# Reading a minibinder's interface with a bacterial four-helix bundle

A glutamate sits on one helix of the target, a bacterial four-helix bundle protein, and the starting minibinder surrounds it with lysine, arginine and isoleucine side chains. Beside it runs a hydrophobic strip bordered by basic residues. Every structure here is a computed model, and every effect on binding is predicted from such models rather than measured.

Target sequence: MSFRFQNFPVYSDIRLFIKGIFIITNKLPNQYQYDLGSQIKRAAISILLNLAEGCGKNSDKDFNRFIMISIGSIYETIACLDIALDNNLISKEVYQKFYDKAESIKKQLGGLSKKLKS

Starting binder: MDEKDEKYTKYFLKLFENEAKKKIAEILARARDDDDGDDDDDDDEEDVIQKIKNVLDAFSWFKSFFLS

The two are predicted to dock like this:
């Protein structure tokens, strides 16, 4: 079965996640904008770009590899948000909101990966 | 849109563009250096083109989302 990848709910969720990341990182103090802020943004962008690369006419094995790389980028994004939280740059409420969304995206990608290993 | 929003929008577009260019360079480098022994049933040229197109589509989405 061939999927139209732009129709996957997870693809839309990742795009909204990236928008949310840019909004909250823009609120960081200026001294963090081009270090930590940029690192958070790059990690979040990598979630989308790895999934986009995997959505080619590749084998299911190759697509699954890029799903796993995208999940790794989710972990990197959360690690950067941990640093922001630890330095009181975002509230715990903001952190938890992004953590929950990231976990939902990770579970959706994991489910997609499981289907591809059939 | 004030000066701050425009500054951050321009920075975001450049950041995303740089990440997309880096990804495309990686795709091309992998296609050139395919002796790692796990190249299965890929049609490398068509797959490379589709991967690059998908990355460019993601960047195009990003531009339209922030410029609309």
């Amino acid at each position: 079965m061939s999927f139209r990848f732009q129709n996957f709910p997870v693809y839309s969720d990742i795009r909204l996640f990236i928008k949310g990341i840019f909004i909250i990182t823009n609120k960081l103090p200026n001294q963090y904008q081009y270090d930590l802020g940029s690192q958070i943004k790059r990690a979040a962008i990598s979630i989308l770009l790895n999934l986009a690369e995997g959505c080619g006419k590749n084998s299911d094995k190759d697509f699954n590899r890029f799903i796993m790389i995208s999940i790794g980028s989710i972990y990197e994004t959360i690690a950067c948000l941990d640093i922001a939280l630890d330095n009181n740059l975002i509230s715990k409420e903001v952190y938890q909101k992004f953590y929950d969304k990231a976990e939902s995206i990770k579970k959706q990608l994991g489910g997609l990966s499981k289907k591809l290993k059939s | 849109m004030d000066e701050k929003d425009e500054k951050y929008t321009k920075y975001f577009l450049k950041l995303f563009e740089n990440e997309a260019k880096k990804k495309i360079a990686e795709i091309l480098a992998r296609a050139r250096d395919d002796d790692d022994g796990d190249d299965d049933d890929d049609d490398d040229e068509e797959d490379v083109i589709q991967k690059i197109k998908n990355v460019l589509d993601a960047f195009s989405w990003f531009k339209s989302f922030f410029l609309s």

The glutamate is target E53, and the strip includes F22, I45, L48 and L49. The 68-residue binder covers them with two helices joined by an acidic loop. Each mutant is made from the baseline, the best design so far.

## 1. Y11W, K51E and A58K

Binder Y11 rests against target Y34 and hydrogen-bonds to S38. On helix 2, K51 touches target E53 and forms a salt bridge with D62, while A58 meets target L48.

Predicted binding outlook: likely strongly negative, so the baseline stands. The mutant cannot be placed reliably on the target. Reversing a charge beside acids or putting lysine against leucine could each be costly, but the swaps cannot be judged separately.

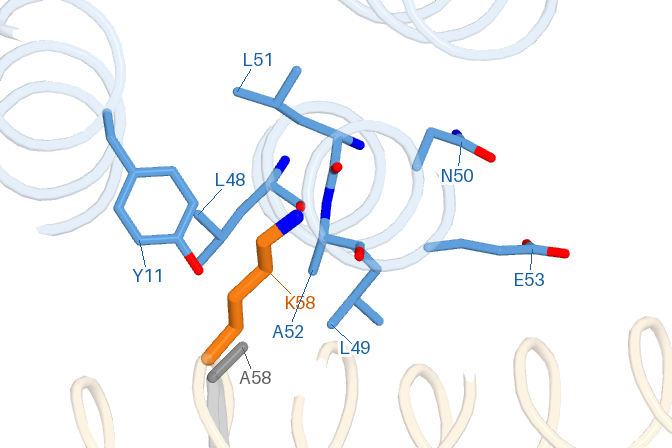
A58K laid onto the earlier pose, with the old side chain gray, the new one orange, and target residues including L48 and A52 blue. Only one of the repeated predictions is pictured each time, with dashes for its possible hydrogen bonds; some don't hold up in repeat predictions, and the text doesn't count them.

## 2. D40E

Binder D40, in the loop, only grazes target S59 and K61. The D40E mutant's predicted affinity probably stays level with the baseline, and D40 is kept. Glutamate finds no lasting partner, which suggests that extra reach is of little use here.

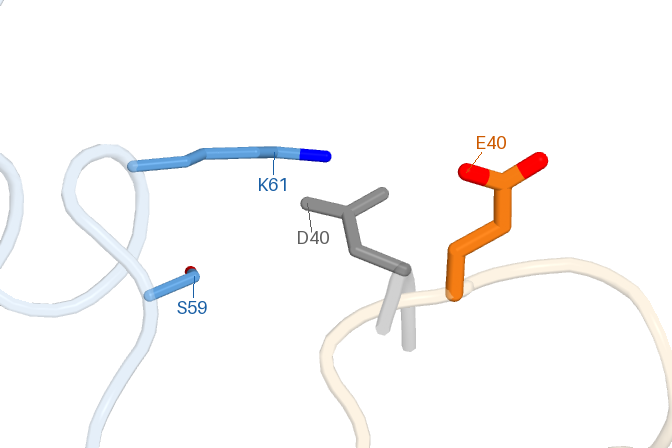
D40E beside target S59 and K61.

## 3. D38Q

Binder D38, also in the loop, forms a salt bridge with target K61. As modelled, D38Q likely makes the binder neither tighter nor looser, and it is not adopted.

Glutamine holds no steady contact. Binder D47 gains hydrogen bonds to the backbone of target K57 and N58, but also approaches the like-charged D62. The lost bridge may be worth little, or these shifts may offset it.

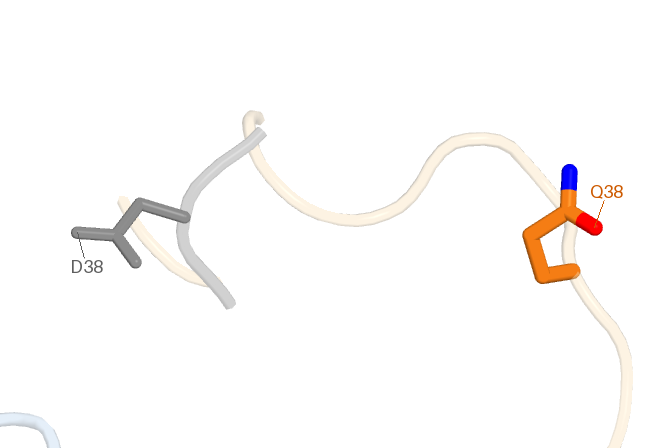
D38Q, with the old binder laid onto the new pose.

## 4. K23Q

On helix 1, binder K23 lies against target L49 and E53, hydrogen-bonds to N50 and pairs with E53's charge. Computed binding outlook for K23Q: likely very negative. K23 stays.

No dependable bound arrangement emerges. Glutamine can donate hydrogen bonds but is shorter and neutral, so the loss of lysine's reach and salt bridge is a plausible cause.

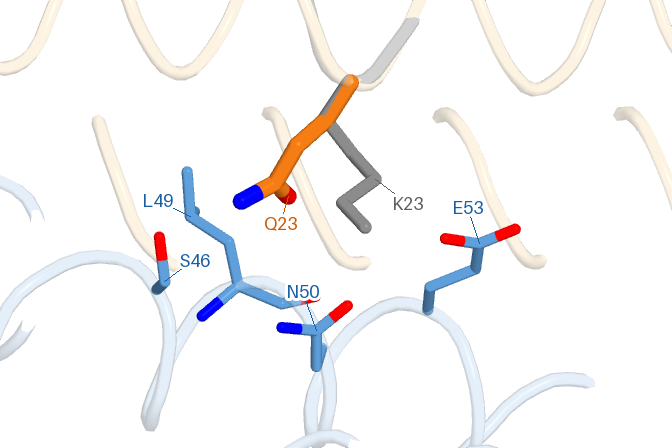
K23Q laid onto the earlier pose, near target L49, N50 and E53.

## 5. F65Y

Near the end of helix 2, binder F65 leans on target K19. The F65Y mutant's modelled affinity probably matches that of the baseline, which is retained. Tyrosine makes the same contact, so the ring seems to do the work with or without a hydroxyl.

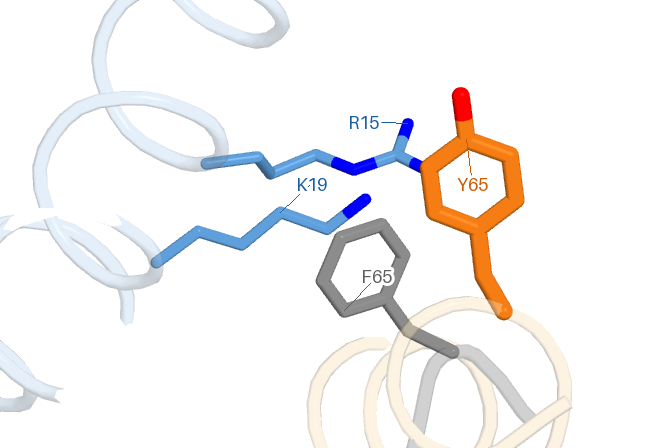
F65Y beside target R15 and K19.

## 6. Y11F, R30S and N54L

Binder Y11 touches target Y34 and hydrogen-bonds to S38, and binder R30 forms a salt bridge with target E53. Binder N54 sits against target A52 and hydrogen-bonds to its backbone.

These swaps likely make a far looser binder in the prediction, and all are dropped. The model settles on no trustworthy placement. Each swap removes a polar group that had a partner, so any or all could be responsible.

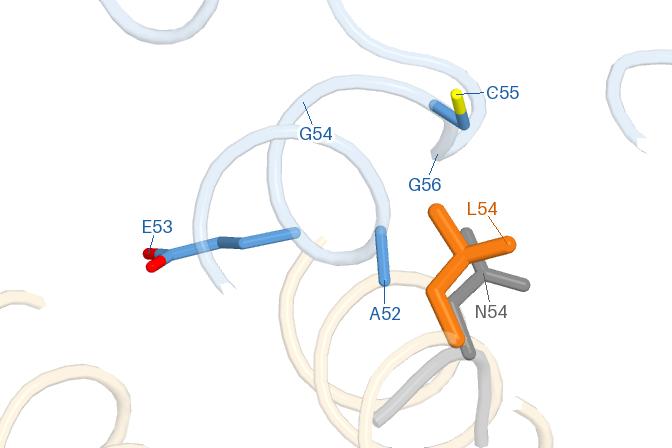
N54L laid onto the earlier pose, alongside target A52 through G56.

## 7. Y8E

Early in helix 1, binder Y8 contacts target N26 and Q33 and hydrogen-bonds to N30. Predicted binding outlook for Y8E: likely positive. This mutant becomes the baseline.

E8 lies against target F22 and N26. Elsewhere, binder F12 reaches target I18 and binder V55 reaches E53, while binder Q50 and W61 lose target G56 and L48, respectively. A slimmer side chain may let the helices resettle, and an acid may suit this largely basic face.

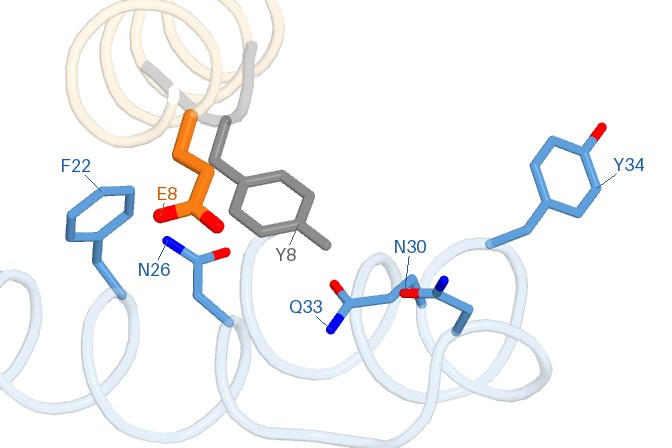
Y8E among target F22, N26, N30 and Q33.

## 8. K23Y

In the new baseline, binder K23 still hydrogen-bonds to target N50 and bridges to E53. The K23Y mutant's computed affinity probably sinks far below the baseline, so lysine remains.

The mutant has no convincing docked position. Tyrosine and glutamine differ greatly in shape but both lack a positive charge, which strengthens the inference that the pairing with target E53 matters.

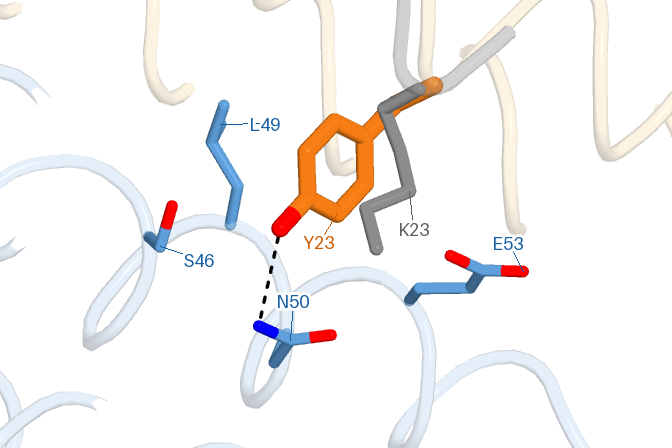
K23Y near target S46, L49, N50 and E53.

## 9. E8D, F12S and E19R

Along helix 1, binder E8 touches target F22 and N26, F12 nestles among target I18, F22, K41 and I45, and E19 lies against target R42 and I45. Together the swaps likely leave predicted binding neither tighter nor looser, and the baseline holds.

D8 keeps only target N26, and S12 only F22. R19 retains both neighbours but brings its positive charge close to target R42. New packing by binder L15, K23 and W61 may compensate, though the contacts do not clearly explain such tolerance.

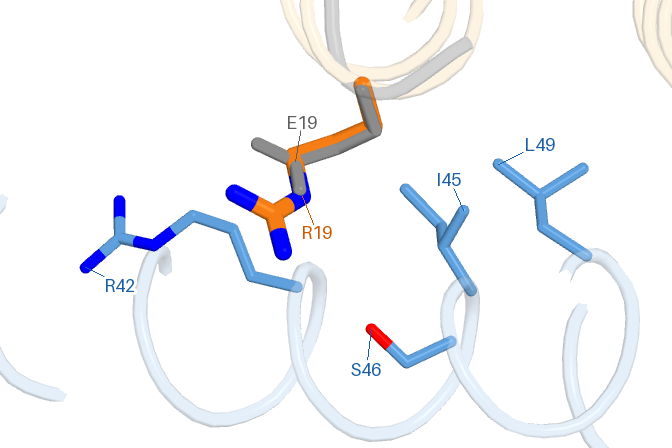
E19R beside target R42, I45, S46 and L49.

## 10. F12K, L15Y and A20M

Binder F12 sits among target I18, F22, K41 and I45. Further along helix 1, L15 rests on target K41 and R42, and A20 just brushes target L49.

Modelled binding outlook: likely sharply negative, and none of the swaps is kept. No reliable complex is found. Lysine among hydrophobic groups and beside target K41 is one suspect, but crowding from the other two swaps is also possible.

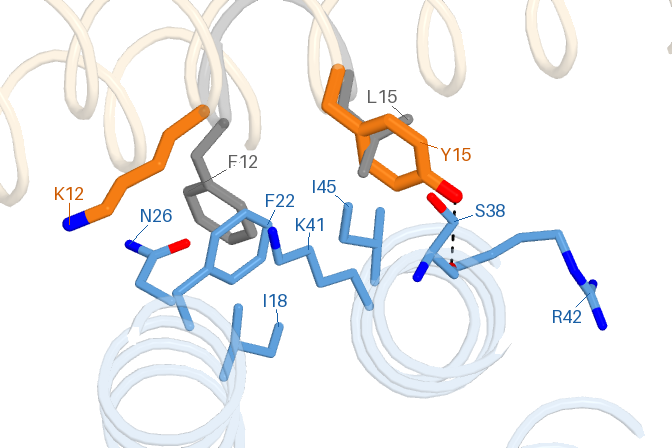
L15Y and F12K near target F22, S38, K41, R42 and I45.

## 11. F12W

Binder F12, in contact with target I18, F22, K41 and I45, now changes alone. The F12W mutant's expected affinity probably stays level with the baseline, so phenylalanine is retained.

Tryptophan keeps target F22 and K41, trades I18 and I45 for Q33 and Y34, and hydrogen-bonds to N26. Binder E8 loses its packing, and binder Y11 its hydrogen bond. The larger ring appears to redistribute contacts without a net gain.

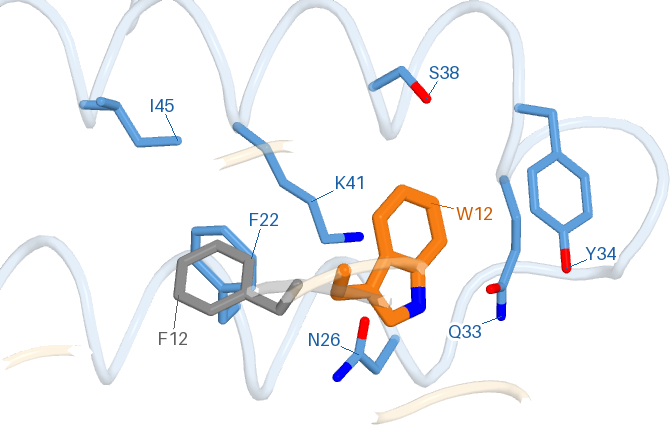
F12W among target F22, N26, Q33, Y34 and K41.

## 12. A58L

On helix 2, binder A58 sets its methyl group against target L48. A58L likely makes a looser binder in the model, and alanine stays.

Leucine reaches target F3, Y11, L48 and L49, yet binder V55, D57 and W61 each lose a contact. Its bulk may prop the helix away from the surface. A residue can gain contacts at its neighbours' expense.

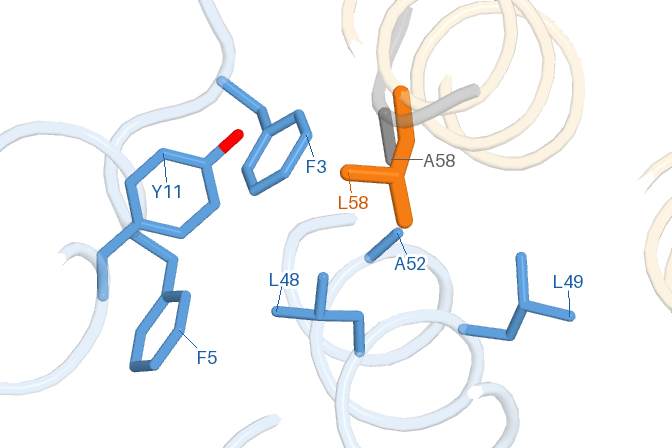
A58L among target F3, Y11, L48 and L49.

## 13. I27Y

Binder I27, one turn beyond K23, presses against target E53. Predicted binding outlook for I27Y: likely strongly negative, leaving the baseline unchanged.

Without a credible pose, there are no new contacts to read. A long aromatic side chain might crowd target E53 and disturb the salt bridges around it.

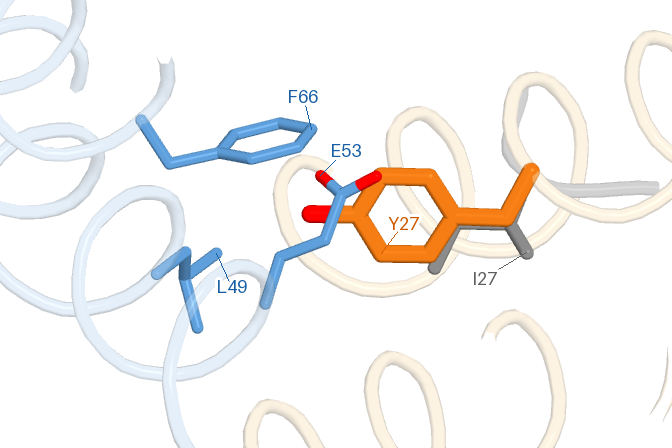
I27Y laid onto the earlier pose, near target L49, E53 and F66.

## 14. F66Y

At the end of helix 2, binder F66 touches target K19 and F22. The F66Y mutant's computed affinity probably falls below the baseline, and the swap is discarded.

Tyrosine keeps target F22 but loses K19, and binder V55 and D57 also lose contacts. The hydroxyl tolerated at binder position 65 may be harder to accommodate here, facing a hydrophobic ring without a hydrogen-bond partner.

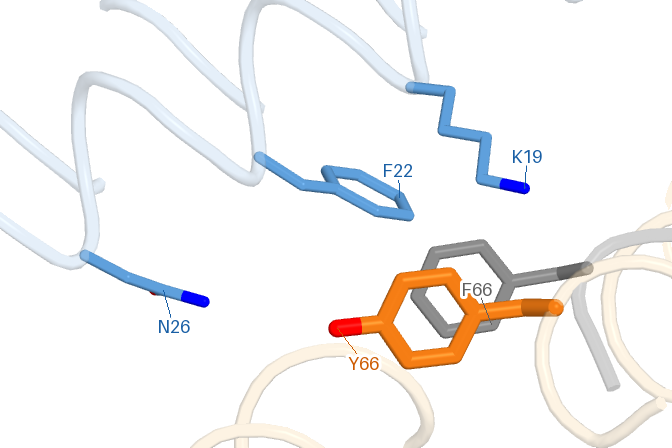
F66Y beside target K19, F22 and N26.

## 15. L15F

In the middle of helix 1, binder L15 lies against target K41 and R42. By prediction, L15F likely makes a tighter binder, and it joins Y8E in the baseline.

The ring contacts target S38, K41 and I45. Binder E19 gains a salt bridge with target R42 and binder K23 meets L49, although binder Y11 loses its hydrogen bond to S38. Phenylalanine plausibly fills the space between K41's hydrocarbon stem and I45 better than leucine does.

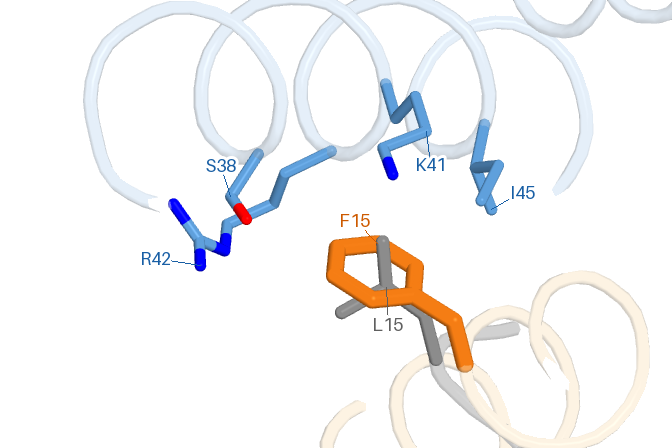
L15F among target S38, K41, R42 and I45.

## 16. Q50E

Early in helix 2, binder Q50 rests on target G56. Computed binding outlook for Q50E: likely neutral, so glutamine stays.

Glutamate keeps that contact and hydrogen-bonds to the backbone of target K57, while binder N54 bonds to that of C55. The bridge from binder E19 to target R42 disappears, so gains and losses may cancel.

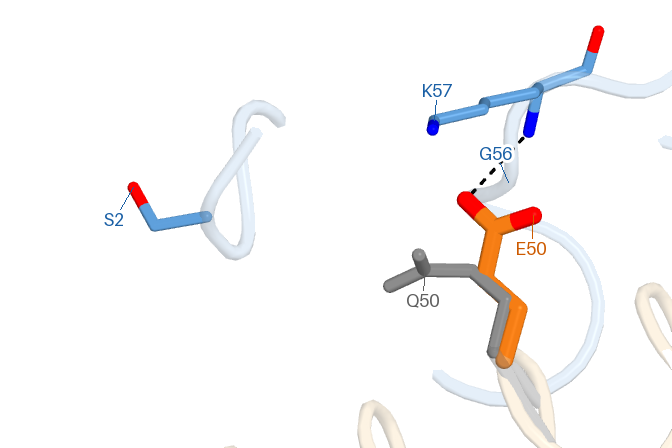
Q50E beside target S2, G56 and K57.

## 17. A20V, D57Q and W61D

Binder A20 skims target L49, and binder D57 scarcely reaches target S2 and F5. Binder W61 spreads across target F5, Q6, Y11 and R15. This mutant's predicted affinity probably rises above the baseline, and all three swaps are carried forward.

V20 now packs against target L49, and Q57 against F3 and F5. D61 hydrogen-bonds to target Q6 and Y11, and binder N54 gains contact with F5. Closer packing and polar bonds in place of a bulky ring could both help, but no single swap can take the credit.

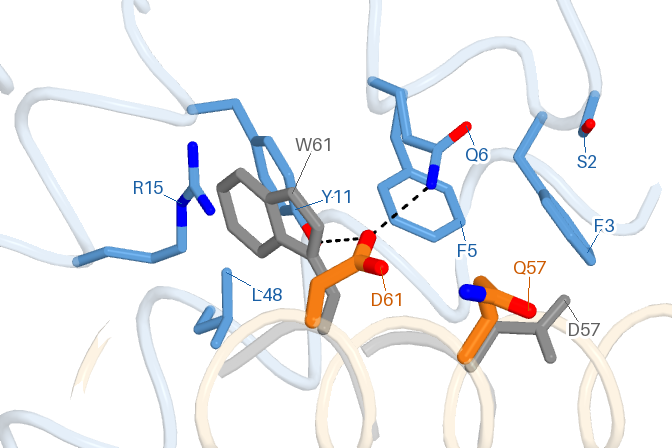
W61D and D57Q near target F3, F5, Q6, Y11 and R15.

## The resulting design

The best design overall carries Y8E, L15F, A20V, D57Q and W61D. Its interface is modelled with confidence, and it is predicted to bind far better than the start.

Final binder: MDEKDEKETKYFLKFFENEVKKKIAEILARARDDDDGDDDDDDDEEDVIQKIKNVLQAFSDFKSFFLS

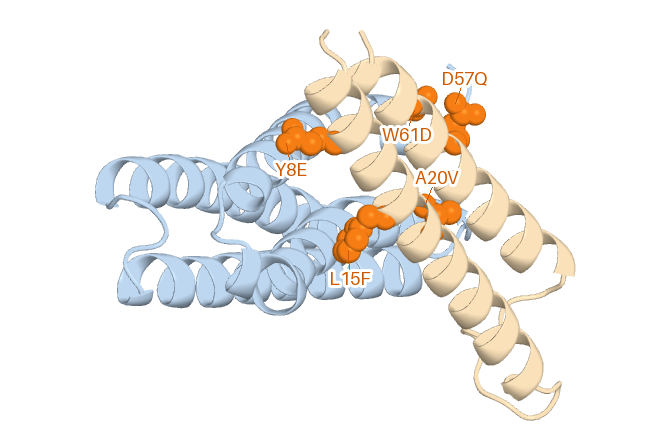
The whole final complex, with the target pale blue, the binder pale orange and side chains that differ from the start as orange spheres.

## What this target wants

Around target E53, the predictions favor a lysine at binder position 23 and a compact hydrophobic residue at 27. Binder R30, K51 and N54 add salt bridges and backbone hydrogen bonds, though none was tested alone.

Along the hydrophobic strip, they favor phenylalanine at binder positions 15 and 66, a small residue at 58, and glutamate over tyrosine at 8. Valine at 20, glutamine at 57 and aspartate at 61 are favored as a set. Binder positions 12, 38, 40, 50 and 65 tolerate some change without a predicted benefit.

The swaps to avoid, on these predictions, are those that remove the charge at binder position 23, add bulk at 27 or 58, or put a hydroxyl on the ring at 66.